The target is the symmetrical bis(5'-nucleosyl)-tetraphosphatase from Hathewaya, possibly a single domain of it.

Target sequence: MWSEDKIDKYLRDNLKENRYIHTYGVVKAAEELSEIYGVNKEKARLASLLHDCAKYLSKEEIFDILHSEHIKLDEIIRHMPDIMHGVCAAIIAKNLMGVHDEEVLEAVRCHTTGKANMTNLDKIIYLADCIEENRKYSGVDELRDLSRDNLDEAVIKALEQTMLYVIKNGHLLHPETIKARNYLILNHRYLK

Starting binder sequence, a minibinder of 89 residues: HLTEGQQLLRFLQEQGILFTYFEQVFISQGFSQDDARKMVRLVKKQLRAGKSPEETTAAVAAEFGLTEEQQQALAEGFQELERRYRASQ

Backbone model:
């Protein structure tokens, strides 16, 4: 596995400056949430470092990776390939950087859409990406406060904000985001 | 019957890192992402044609005017790739 210094150099060399700064904002937020919710801090740090490592890829590079990995390209993916940068980041982390921790890889993989039955590490990375200190959108401070109080409610709110944004702008909505939200609604609110 | 270069190409393709493996070598040497992509396309073309790592390094160096340091970085990239390939067998 690459050292953290080598991963950092890869990020500096490949990501735009604002994306690099965002990455360390996510690291900080994820480490804070991991302490609150009793998740392994080193795994939260590593998943945060890796989550956007494929963000510099062109559309064609994304499709080539997905094809080589035999991942089906449905019409949603064909029309918004950037949604797959989490999947591509997990492939790069595993096969280029030698990351073999499947909990870390899954948190990276699903950070773009969420998924049904996310682990607390998955939830923390998804949420940290939305609330890190450089985010400036309306409502972010309320979400930051909720994030410290109730992990599942904060993730539900983050997923809802994404869905509302996508619908308001007439963009395609990925089915995994719906599944992520419905799983949490059912298992956190109804069956709890 | 695959040449060494074709075996290494197939290995990287099966790992889903063909472009990213060589791209990061070139970007670490200060090339733009666009230029690195062009260099990776030439690496892929050379290996697919059955050229050795050494022949491929020379072809990229000639086409893009690589410095000695840049050529050495690509050669070291091939040496590490050969090590990974042997370890996977």
């Amino acid at each position: 596995m690459w050292s953290e210094d080598k991963i950092d150099k890869y990020l500096r060399d490949n990501l735009k400056e604002n994306r690099y700064i965002h990455t360390y904002g996510v690291v900080k937020a994820a480490e804070e949430l991991s302490e609150i919710y009793g998740v392994n801090k080193e795994k939260a740090r590593l998943a945060s470092l890796l989550h956007d490592c494929a963000k510099y890829l062109s559309k064609e590079e994304i499709f080539d990776i997905l094809h080589s990995e035999h991942i089906k390209l449905d019409e949603i993916i064909r029309h918004m390939p950037d949604i797959m940068h989490g999947v591509c980041a997990a492939i790069i982390a595993k096969n280029l950087m030698g990351v073999h921790d499947e909990e870390v890889l899954e948190a990276v993989r699903c950070h773009t859409t969420g998924k049904a039955n996310m682990t607390n590490l998955d939830k923390i990375i998804y949420l940290a990406d939305c609330i890190e200190e450089n985010r400036k959108y309306s409502g972010v401070d309320e979400l930051r406060d909720l994030s410290r109080d109730n992990l599942d409610e904060a993730v539900i709110k983050a997923l809802e904000q994404t869905m509302l944004y996508v619908i308001k702008n007439g963009h395609l909505l990925h089915p995994e985001t719906i599944k992520a939200r419905n799983y949490l609604i059912l298992n956190h609110r109804y069956l709890k | 019957h695959l040449t060494e270069g074709q075996q290494l190409l197939r290995f990287l393709q099966e790992q889903g890192i063909l472009f990213t493996y060589f791209e990061q070598v070139f970007i670490s040497q200060g090339f733009s992402q666009d230029d690195a992509r062009k260099m990776v396309r030439l690496v892929k073309k050379q290996l697919r044609a059955g050229k050795s790592p050494e022949e491929t390094t020379a072809a990229v160096a000639a086409e893009f005017g690589l410095t000695e340091e840049q050529q050495q970085a690509l050669a070291e990239g091939f040496q590490e790739l050969e090590r990974r390939y042997r370890a996977s067998q």

Every structure and every outcome below was computed; no laboratory measurement of binding supports any of them.

## Trial 1

Three mutations were made together in the starting design, the first parent: glutamate 14 to aspartate in helix 1, tyrosine 21 to histidine in helix 2, and arginine 84 to asparagine in helix 5. The modelled interaction got weaker, and the parent was kept. In the parent, the Arg84 side chain hydrogen-bonded to the backbone of target Asn95 and Leu96, Tyr21 lay against Leu96, and Glu14 made only marginal contact with target Glu69. The triple mutant could not be placed on the target with confidence, so its own contacts are unknown. Asparagine is shorter than arginine and uncharged, which may have cost the bonds at position 84, but the trial cannot separate the three changes.

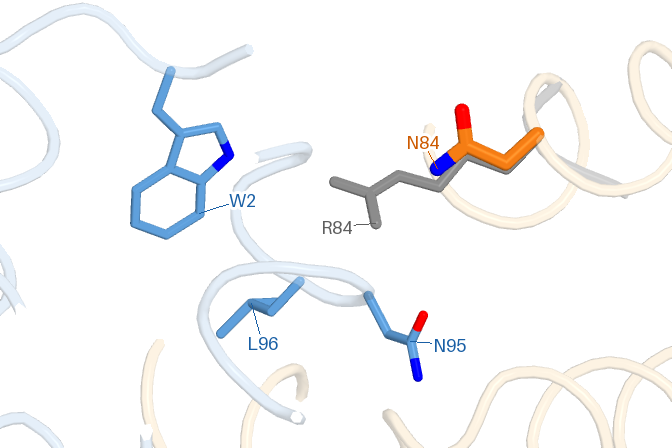
Arginine 84 to asparagine, laid onto the earlier design's pose, with the old side chain in gray, the new one in orange and target residues Trp2, Asn95 and Leu96 in blue. Throughout, dashed lines are the polar contacts of just the one model drawn; the text counts only contacts that most of the models share.

## Trial 2

The mutation was isoleucine 17 to alanine, in the loop that leads into helix 2. It made the modelled interaction weaker, so the parent stayed. Ile17 had rested against target Asn95 and Leu96. The alanine variant gave no reliable pose. A likely reason is size: alanine keeps the nonpolar character but has too little side chain to cover the same surface.

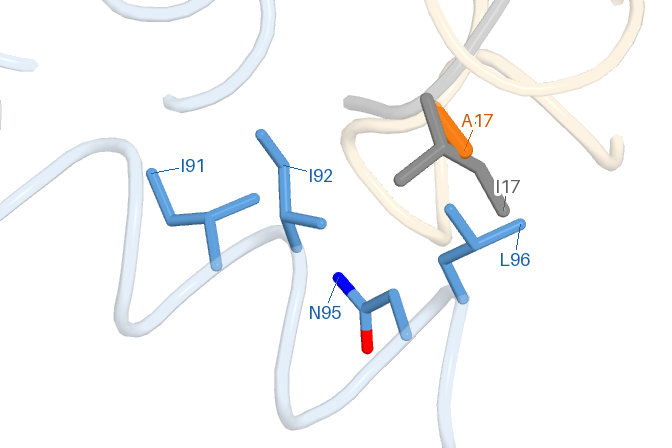
Isoleucine 17 to alanine, laid onto the earlier design's pose, near target residues Ile91, Ile92, Asn95 and Leu96.

## Trial 3

In helix 2, glutamine 24 to glycine was tried alone. The modelled interaction weakened, and the mutation was dropped. The parent's Gln24 side chain packed against target Tyr10. Glycine has no side chain to offer that ring, and it also tends to loosen a helix; either could account for the loss. The prediction did not settle on a trustworthy arrangement for the variant.

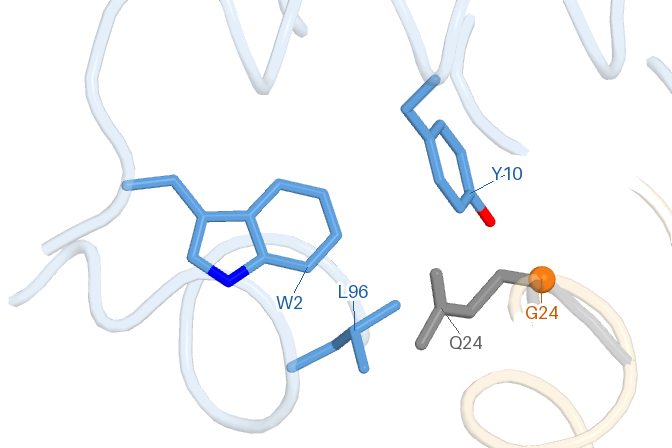
Glutamine 24 to glycine, laid onto the earlier design's pose, near target residues Trp2, Tyr10 and Leu96.

## Trial 4

Position 17 was revisited with isoleucine 17 to methionine. Again the modelled interaction became weaker than the parent's, and the parent was retained. Methionine is nonpolar and roughly as large as the isoleucine that had covered target Asn95 and Leu96, so neither polarity nor bulk gives an obvious explanation. Its side chain is more flexible, which may have made it harder to hold in place, but with no dependable pose for the variant the contacts leave the result largely unexplained.

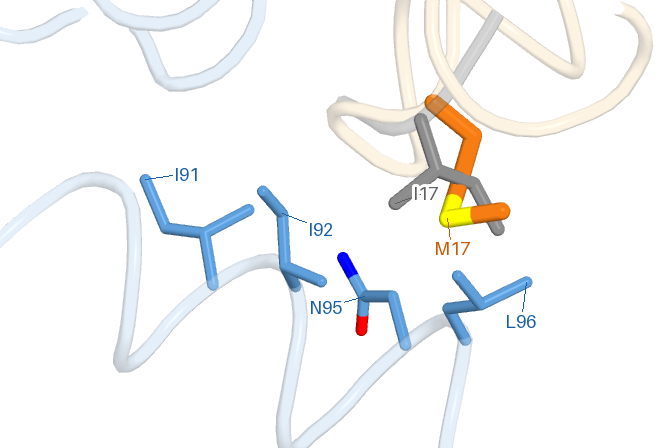
Isoleucine 17 to methionine, with target residues Ile91, Ile92, Asn95 and Leu96.

## Trial 5

Glutamine 15 to valine, in helix 1, was the single mutation. The modelled interaction was weaker, and valine was not carried forward. Gln15 had touched target Asn95 in two ways: its backbone formed a hydrogen bond, and the residue packed against the asparagine. Valine still has a backbone, so the bond was not ruled out in principle. What changed was the side chain, from polar to nonpolar beside a polar target residue, and that mismatch is a plausible cause. The variant's pose was too uncertain to check.

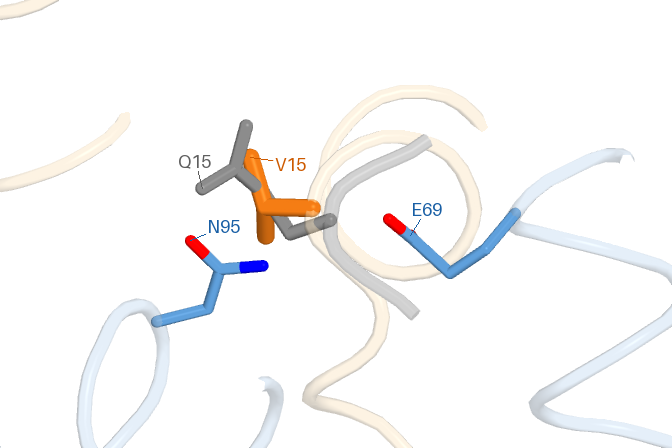
Glutamine 15 to valine, laid onto the earlier design's pose, near target residues Glu69 and Asn95.

## Trial 6

Three mutations were combined: glutamine 15 to glutamate in helix 1, serine 28 to glycine in helix 2, and arginine 84 to lysine in helix 5. Together they gave a weaker modelled interaction, and the parent remained in place. Gln15 and Arg84 both engaged the target around Asn95, while Ser28 only grazed target Lys9 and Asp13. Lysine preserves the positive charge of arginine but has fewer groups for hydrogen bonding, which may have mattered at position 84. No confident complex emerged, and the loss cannot be assigned to one change.

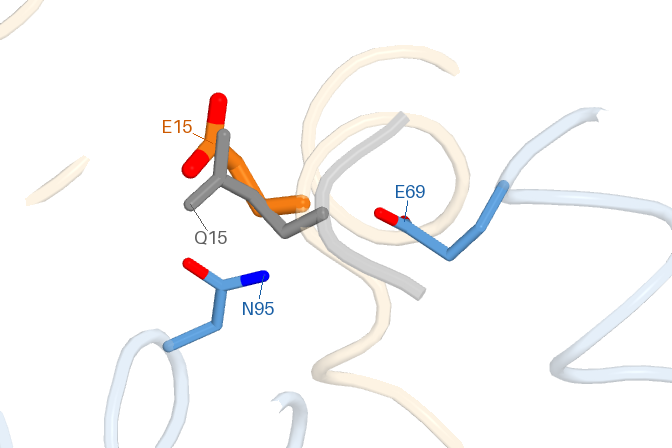
Glutamine 15 to glutamate, laid onto the earlier design's pose, near target residues Glu69 and Asn95.

## Trial 7

Phenylalanine 19 to methionine, at a position in helix 2, was tested by itself. The modelled interaction weakened, leaving the parent unchanged. Phe19 had lain against target Asp64. Methionine gives up the aromatic ring while remaining nonpolar, but neither residue is an obvious partner for an acidic side chain. The contacts therefore do not really explain why one should be preferred, and the variant had no well-defined pose to consult.

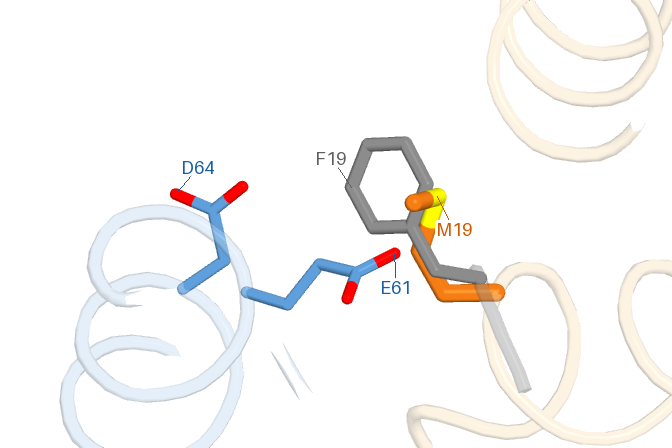
Phenylalanine 19 to methionine, laid onto the earlier design's pose, near target residues Glu61 and Asp64.

## Trial 8

This trial joined glutamine 15 to leucine in helix 1, glutamate 23 to phenylalanine in helix 2, and arginine 37 to asparagine in helix 3. The result was a weaker modelled interaction, and none of the three was kept. In the parent, Arg37 formed a salt bridge with target Glu61 and its side chain hydrogen-bonded to the backbone of Tyr56. Glu23, by contrast, sat close to the same Glu61, placing two negative charges near each other. Asparagine carries no charge, so the salt bridge at position 37 could not survive, a probable contributor. The predicted pose was unreliable, and the shares of the three mutations remain unknown.

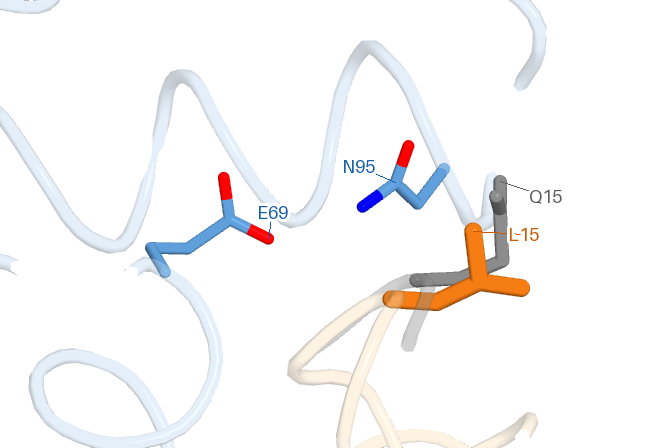
Glutamine 15 to leucine, with target residues Glu69 and Asn95.

## Trial 9

Three helix 2 mutations were made at once: tyrosine 21 to glutamate, glutamate 23 to isoleucine, and isoleucine 27 to arginine. The modelled interaction again came out weaker than the parent's, which was kept. Tyr21 had packed on target Leu96 and Ile27 on target Asp13 and Asn14, while Glu23 faced the like charge of Glu61. Removing that repulsion and bringing a positive charge near Asp13 might have been expected to help. Glutamate at 21, however, puts a charge where a ring had met a nonpolar leucine, which may have outweighed both. Without a confident pose, this stays a guess.

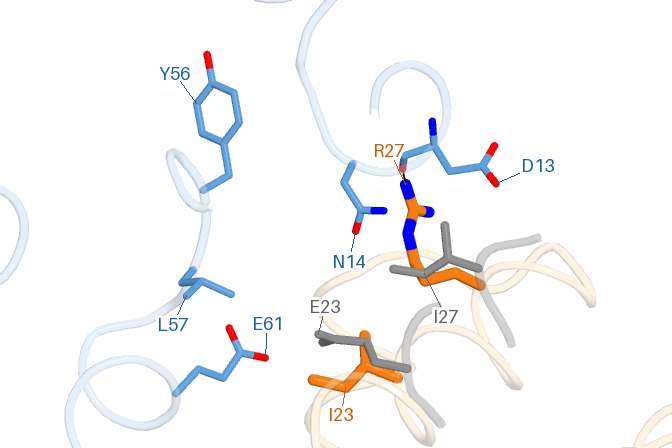
Isoleucine 27 to arginine and glutamate 23 to isoleucine, with target residues Asp13, Asn14, Tyr56, Leu57 and Glu61.

## Trial 10

The mutations were glutamine 15 to histidine in helix 1, phenylalanine 19 to histidine in helix 2, and arginine 84 to leucine in helix 5. The combination weakened the modelled interaction, and the parent was not replaced. It altered the residues that met target Asn95, Asp64 and the Asn95–Leu96 backbone, respectively. Leucine cannot form the side-chain hydrogen bonds that Arg84 made, so a loss there is the simplest inference. The two histidines may also have contributed, and the model offered no clear placement that would tell them apart.

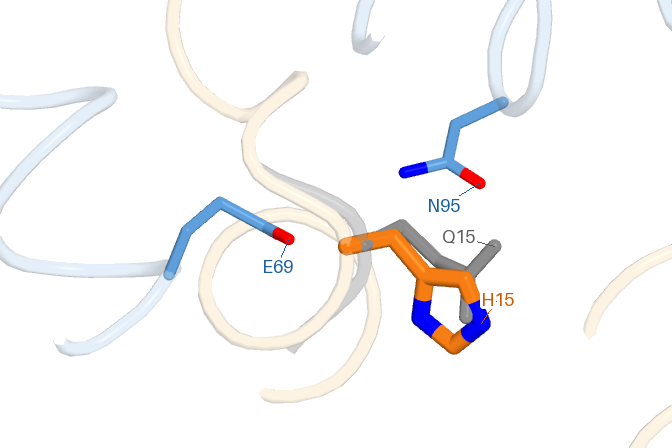
Glutamine 15 to histidine, with target residues Glu69 and Asn95.

## Trial 11

Glutamate 14 to glutamine in helix 1, glutamate 23 to methionine in helix 2, and arginine 37 to lysine in helix 3 were introduced together. The modelled interaction was weaker, and the parent stood. Glu14 had contributed little, and Glu23 was poorly matched to target Glu61. Arg37 was the more engaged residue, bound to Glu61 and to the backbone of Tyr56. Lysine could still pair with Glu61 by charge, but may not reproduce the full set of arginine contacts. That is only a possibility, since the variant's pose was uncertain and the mutations were never separated.

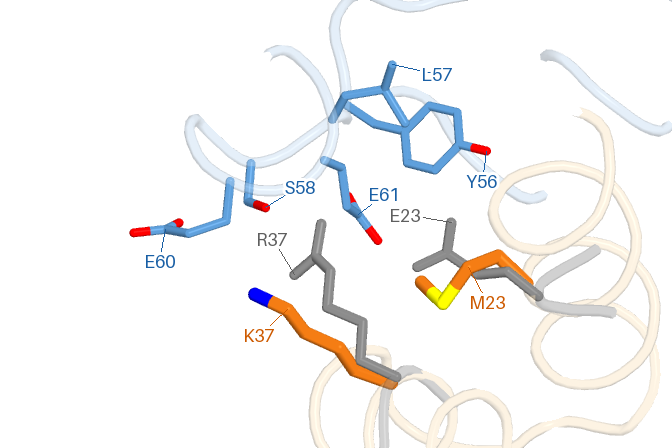
Arginine 37 to lysine and glutamate 23 to methionine, laid onto the earlier design's pose, near target residues Tyr56, Leu57, Ser58, Glu60 and Glu61.

## Trial 12

This set comprised glutamate 23 to glutamine in helix 2, arginine 37 to tyrosine in helix 3, and arginine 84 to leucine in helix 5. It weakened the modelled interaction, and the parent carried on. Glutamine removed the like-charge clash with target Glu61, but the other two mutations removed both arginines, one paired with Glu61 and the other bonded to the backbone of Asn95 and Leu96. Losing two positive charges beside an acidic target surface is a reasonable explanation, though not one that a poorly resolved complex can confirm.

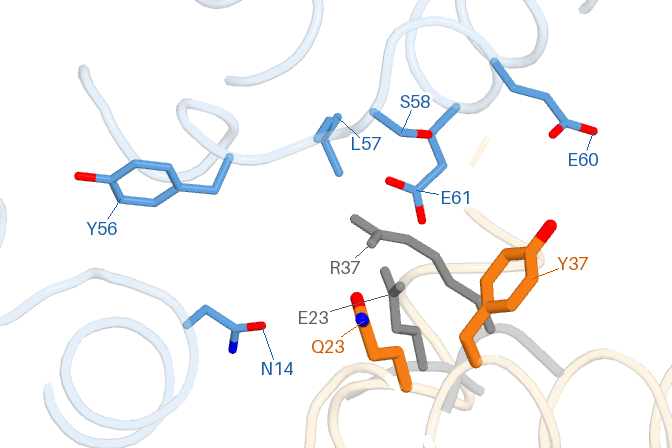
Arginine 37 to tyrosine and glutamate 23 to glutamine, with target residues Asn14, Tyr56, Leu57, Ser58, Glu60 and Glu61.

## Trial 13

Glutamine 15 to leucine was now tested alone. The modelled interaction was weaker than the parent's, so glutamine stayed. This shows that leucine at 15 is unfavorable in the predictions even without other changes. As with valine, a nonpolar side chain replaced a polar one next to target Asn95, and the same mismatch may be at work. No firm pose was obtained.

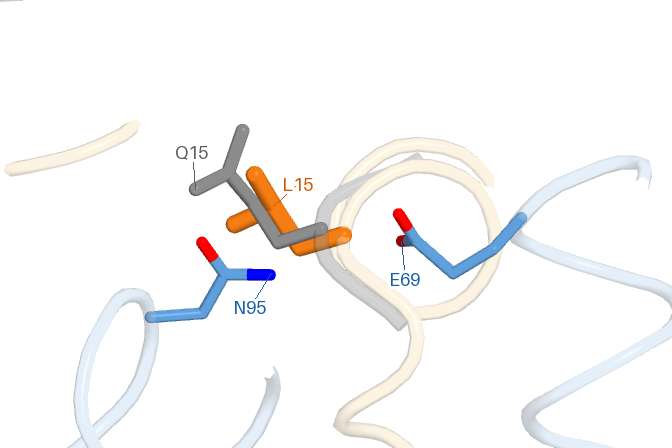
Glutamine 15 to leucine as a single mutation, with target residues Glu69 and Asn95.

## Trial 14

Threonine 20 to phenylalanine, in helix 2, was the only mutation. It weakened the modelled interaction and was discarded. Thr20 is small and had packed on target Ile92. A phenylalanine is nonpolar enough for an isoleucine neighbor but much larger, so crowding is the likeliest objection. The variant's placement was not confident enough to show where the ring would go.

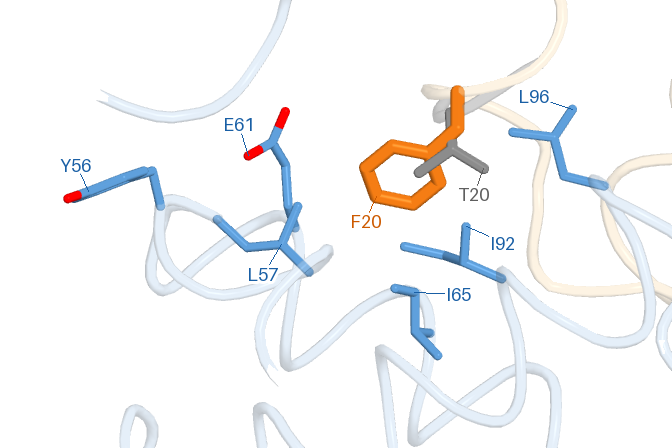
Threonine 20 to phenylalanine, with target residues Tyr56, Leu57, Glu61, Ile65, Ile92 and Leu96.

## Trial 15

Glutamate 23 to arginine, in helix 2, was tried alone. The modelled interaction became much stronger, and this variant became the new parent. The old glutamate had sat near target Glu61 with the same charge. Arg23 instead formed a salt bridge with Glu61 and a hydrogen bond with target Asn14. Exchanging repulsion for attraction is a natural explanation. Elsewhere, Phe19 gained contact with Glu60, and Thr20 with Tyr10 and Leu96, while Gln33 lost its hydrogen bond to the backbone of Asn14 and its packing on Tyr56. Those losses evidently did not cancel the predicted gain.

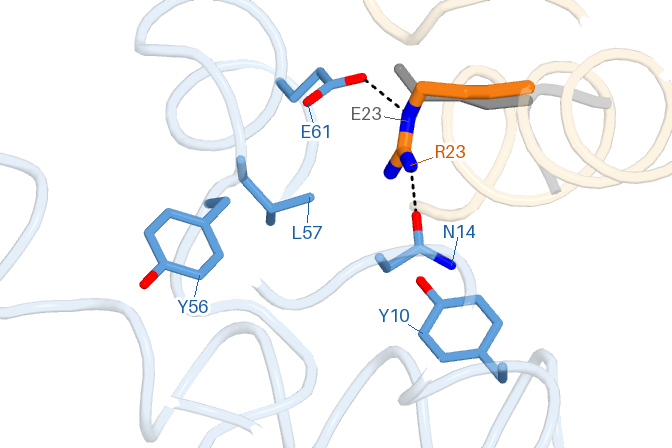
Glutamate 23 to arginine, with target residues Tyr10, Asn14, Tyr56, Leu57 and Glu61.

## Trial 16

On the new parent, threonine 20 to leucine was tested. The modelled interaction became much weaker, and threonine was retained. Thr20 had packed on target Tyr10, Ile92 and Leu96; Leu20 met Leu57, Glu61, Ile65 and Ile92 instead. Ile17 also gained contact with Ile65 and Ile92, and binder Lys44 gained a salt bridge with Glu60. Against this, Gln15 lost both its backbone hydrogen bond to Asn95 and its packing there, and Phe19 lost Glu60. The bulkier leucine may have shifted the binder away from its better arrangement, although the contacts alone do not account for so large a drop.

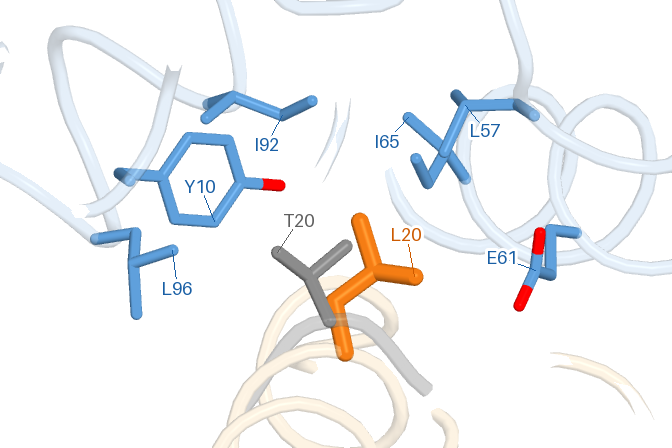
Threonine 20 to leucine, with target residues Tyr10, Leu57, Glu61, Ile65, Ile92 and Leu96.

## Trial 17

Three mutations were added to the Arg23 parent: isoleucine 17 to leucine in the loop, and phenylalanine 19 to glutamine and isoleucine 27 to alanine in helix 2. The modelled interaction got stronger, and the triple mutant became the parent. Leu17 kept the contacts with target Asn95 and Leu96. Gln19 still packed on Glu60 and Glu61, and the backbone at 19 now hydrogen-bonded to Asp64. Ala27 retained only a trace of the packing on Asp13. Thr20 gained a hydrogen bond to Glu61 but gave up Tyr10 and Leu96, and Tyr21 also left Leu96. A polar residue at 19 plausibly suits these acidic neighbors better than a ring, but the three mutations were not tested apart.

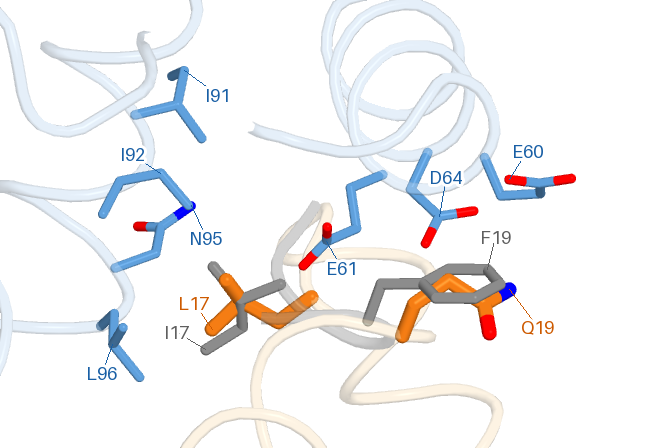
Isoleucine 17 to leucine and phenylalanine 19 to glutamine, with target residues Glu60, Glu61, Asp64, Ile91, Ile92, Asn95 and Leu96.

## The final design and what the target favors

The best design overall was the product of trial 17, with leucine at 17, glutamine at 19, arginine at 23 and alanine at 27. Its modelled interaction was much stronger than that of the starting design.

Final binder sequence: HLTEGQQLLRFLQEQGLLQTYFRQVFASQGFSQDDARKMVRLVKKQLRAGKSPEETTAAVAAEFGLTEEQQQALAEGFQELERRYRASQ

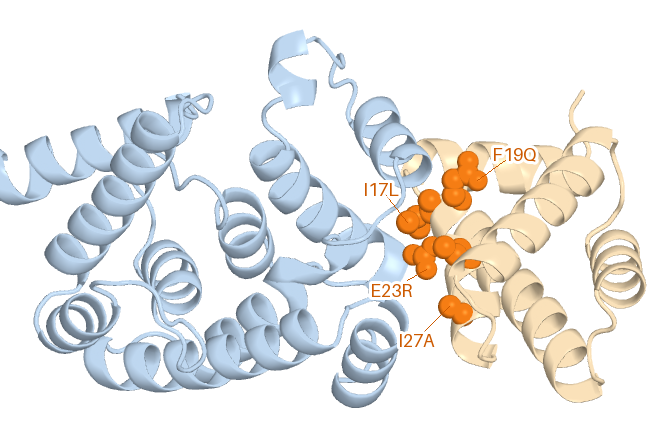
The whole final complex, with the target in pale blue, the binder in pale orange and the side chains that differ from the start as orange spheres.

The predictions favor a binder that answers the target's acidic patch, Glu60, Glu61 and Asp64, with positive or polar side chains. Position 23 is the clearest case: arginine helped greatly on its own, and glutamate there is best avoided. Neutral replacements at 23 appeared only alongside other mutations, so their own effect is unknown. Arg37 met Glu61 in the starting design, and every set that replaced it did worse, which is a reason to keep it but not proof that it is essential.

Around Asn95 and Leu96, the predictions favor glutamine at 15, where valine and leucine each failed alone, and a mid-sized branched nonpolar residue at 17. Alanine and methionine were poorer there, while leucine was accepted within a successful set. Arg84, which hydrogen-bonds to the backbone of this stretch, is worth keeping, though its replacements were never tested singly.

Position 20 favors small, polar threonine; both larger nonpolar residues tried there weakened the prediction. Gln24 should keep its side chain, which in the final model packs on Tyr10 and hydrogen-bonds to Asp13 and Asn14. Position 19 tolerates glutamine and position 27 alanine, at least in combination, so heavy nonpolar packing at those two sites does not appear to be required.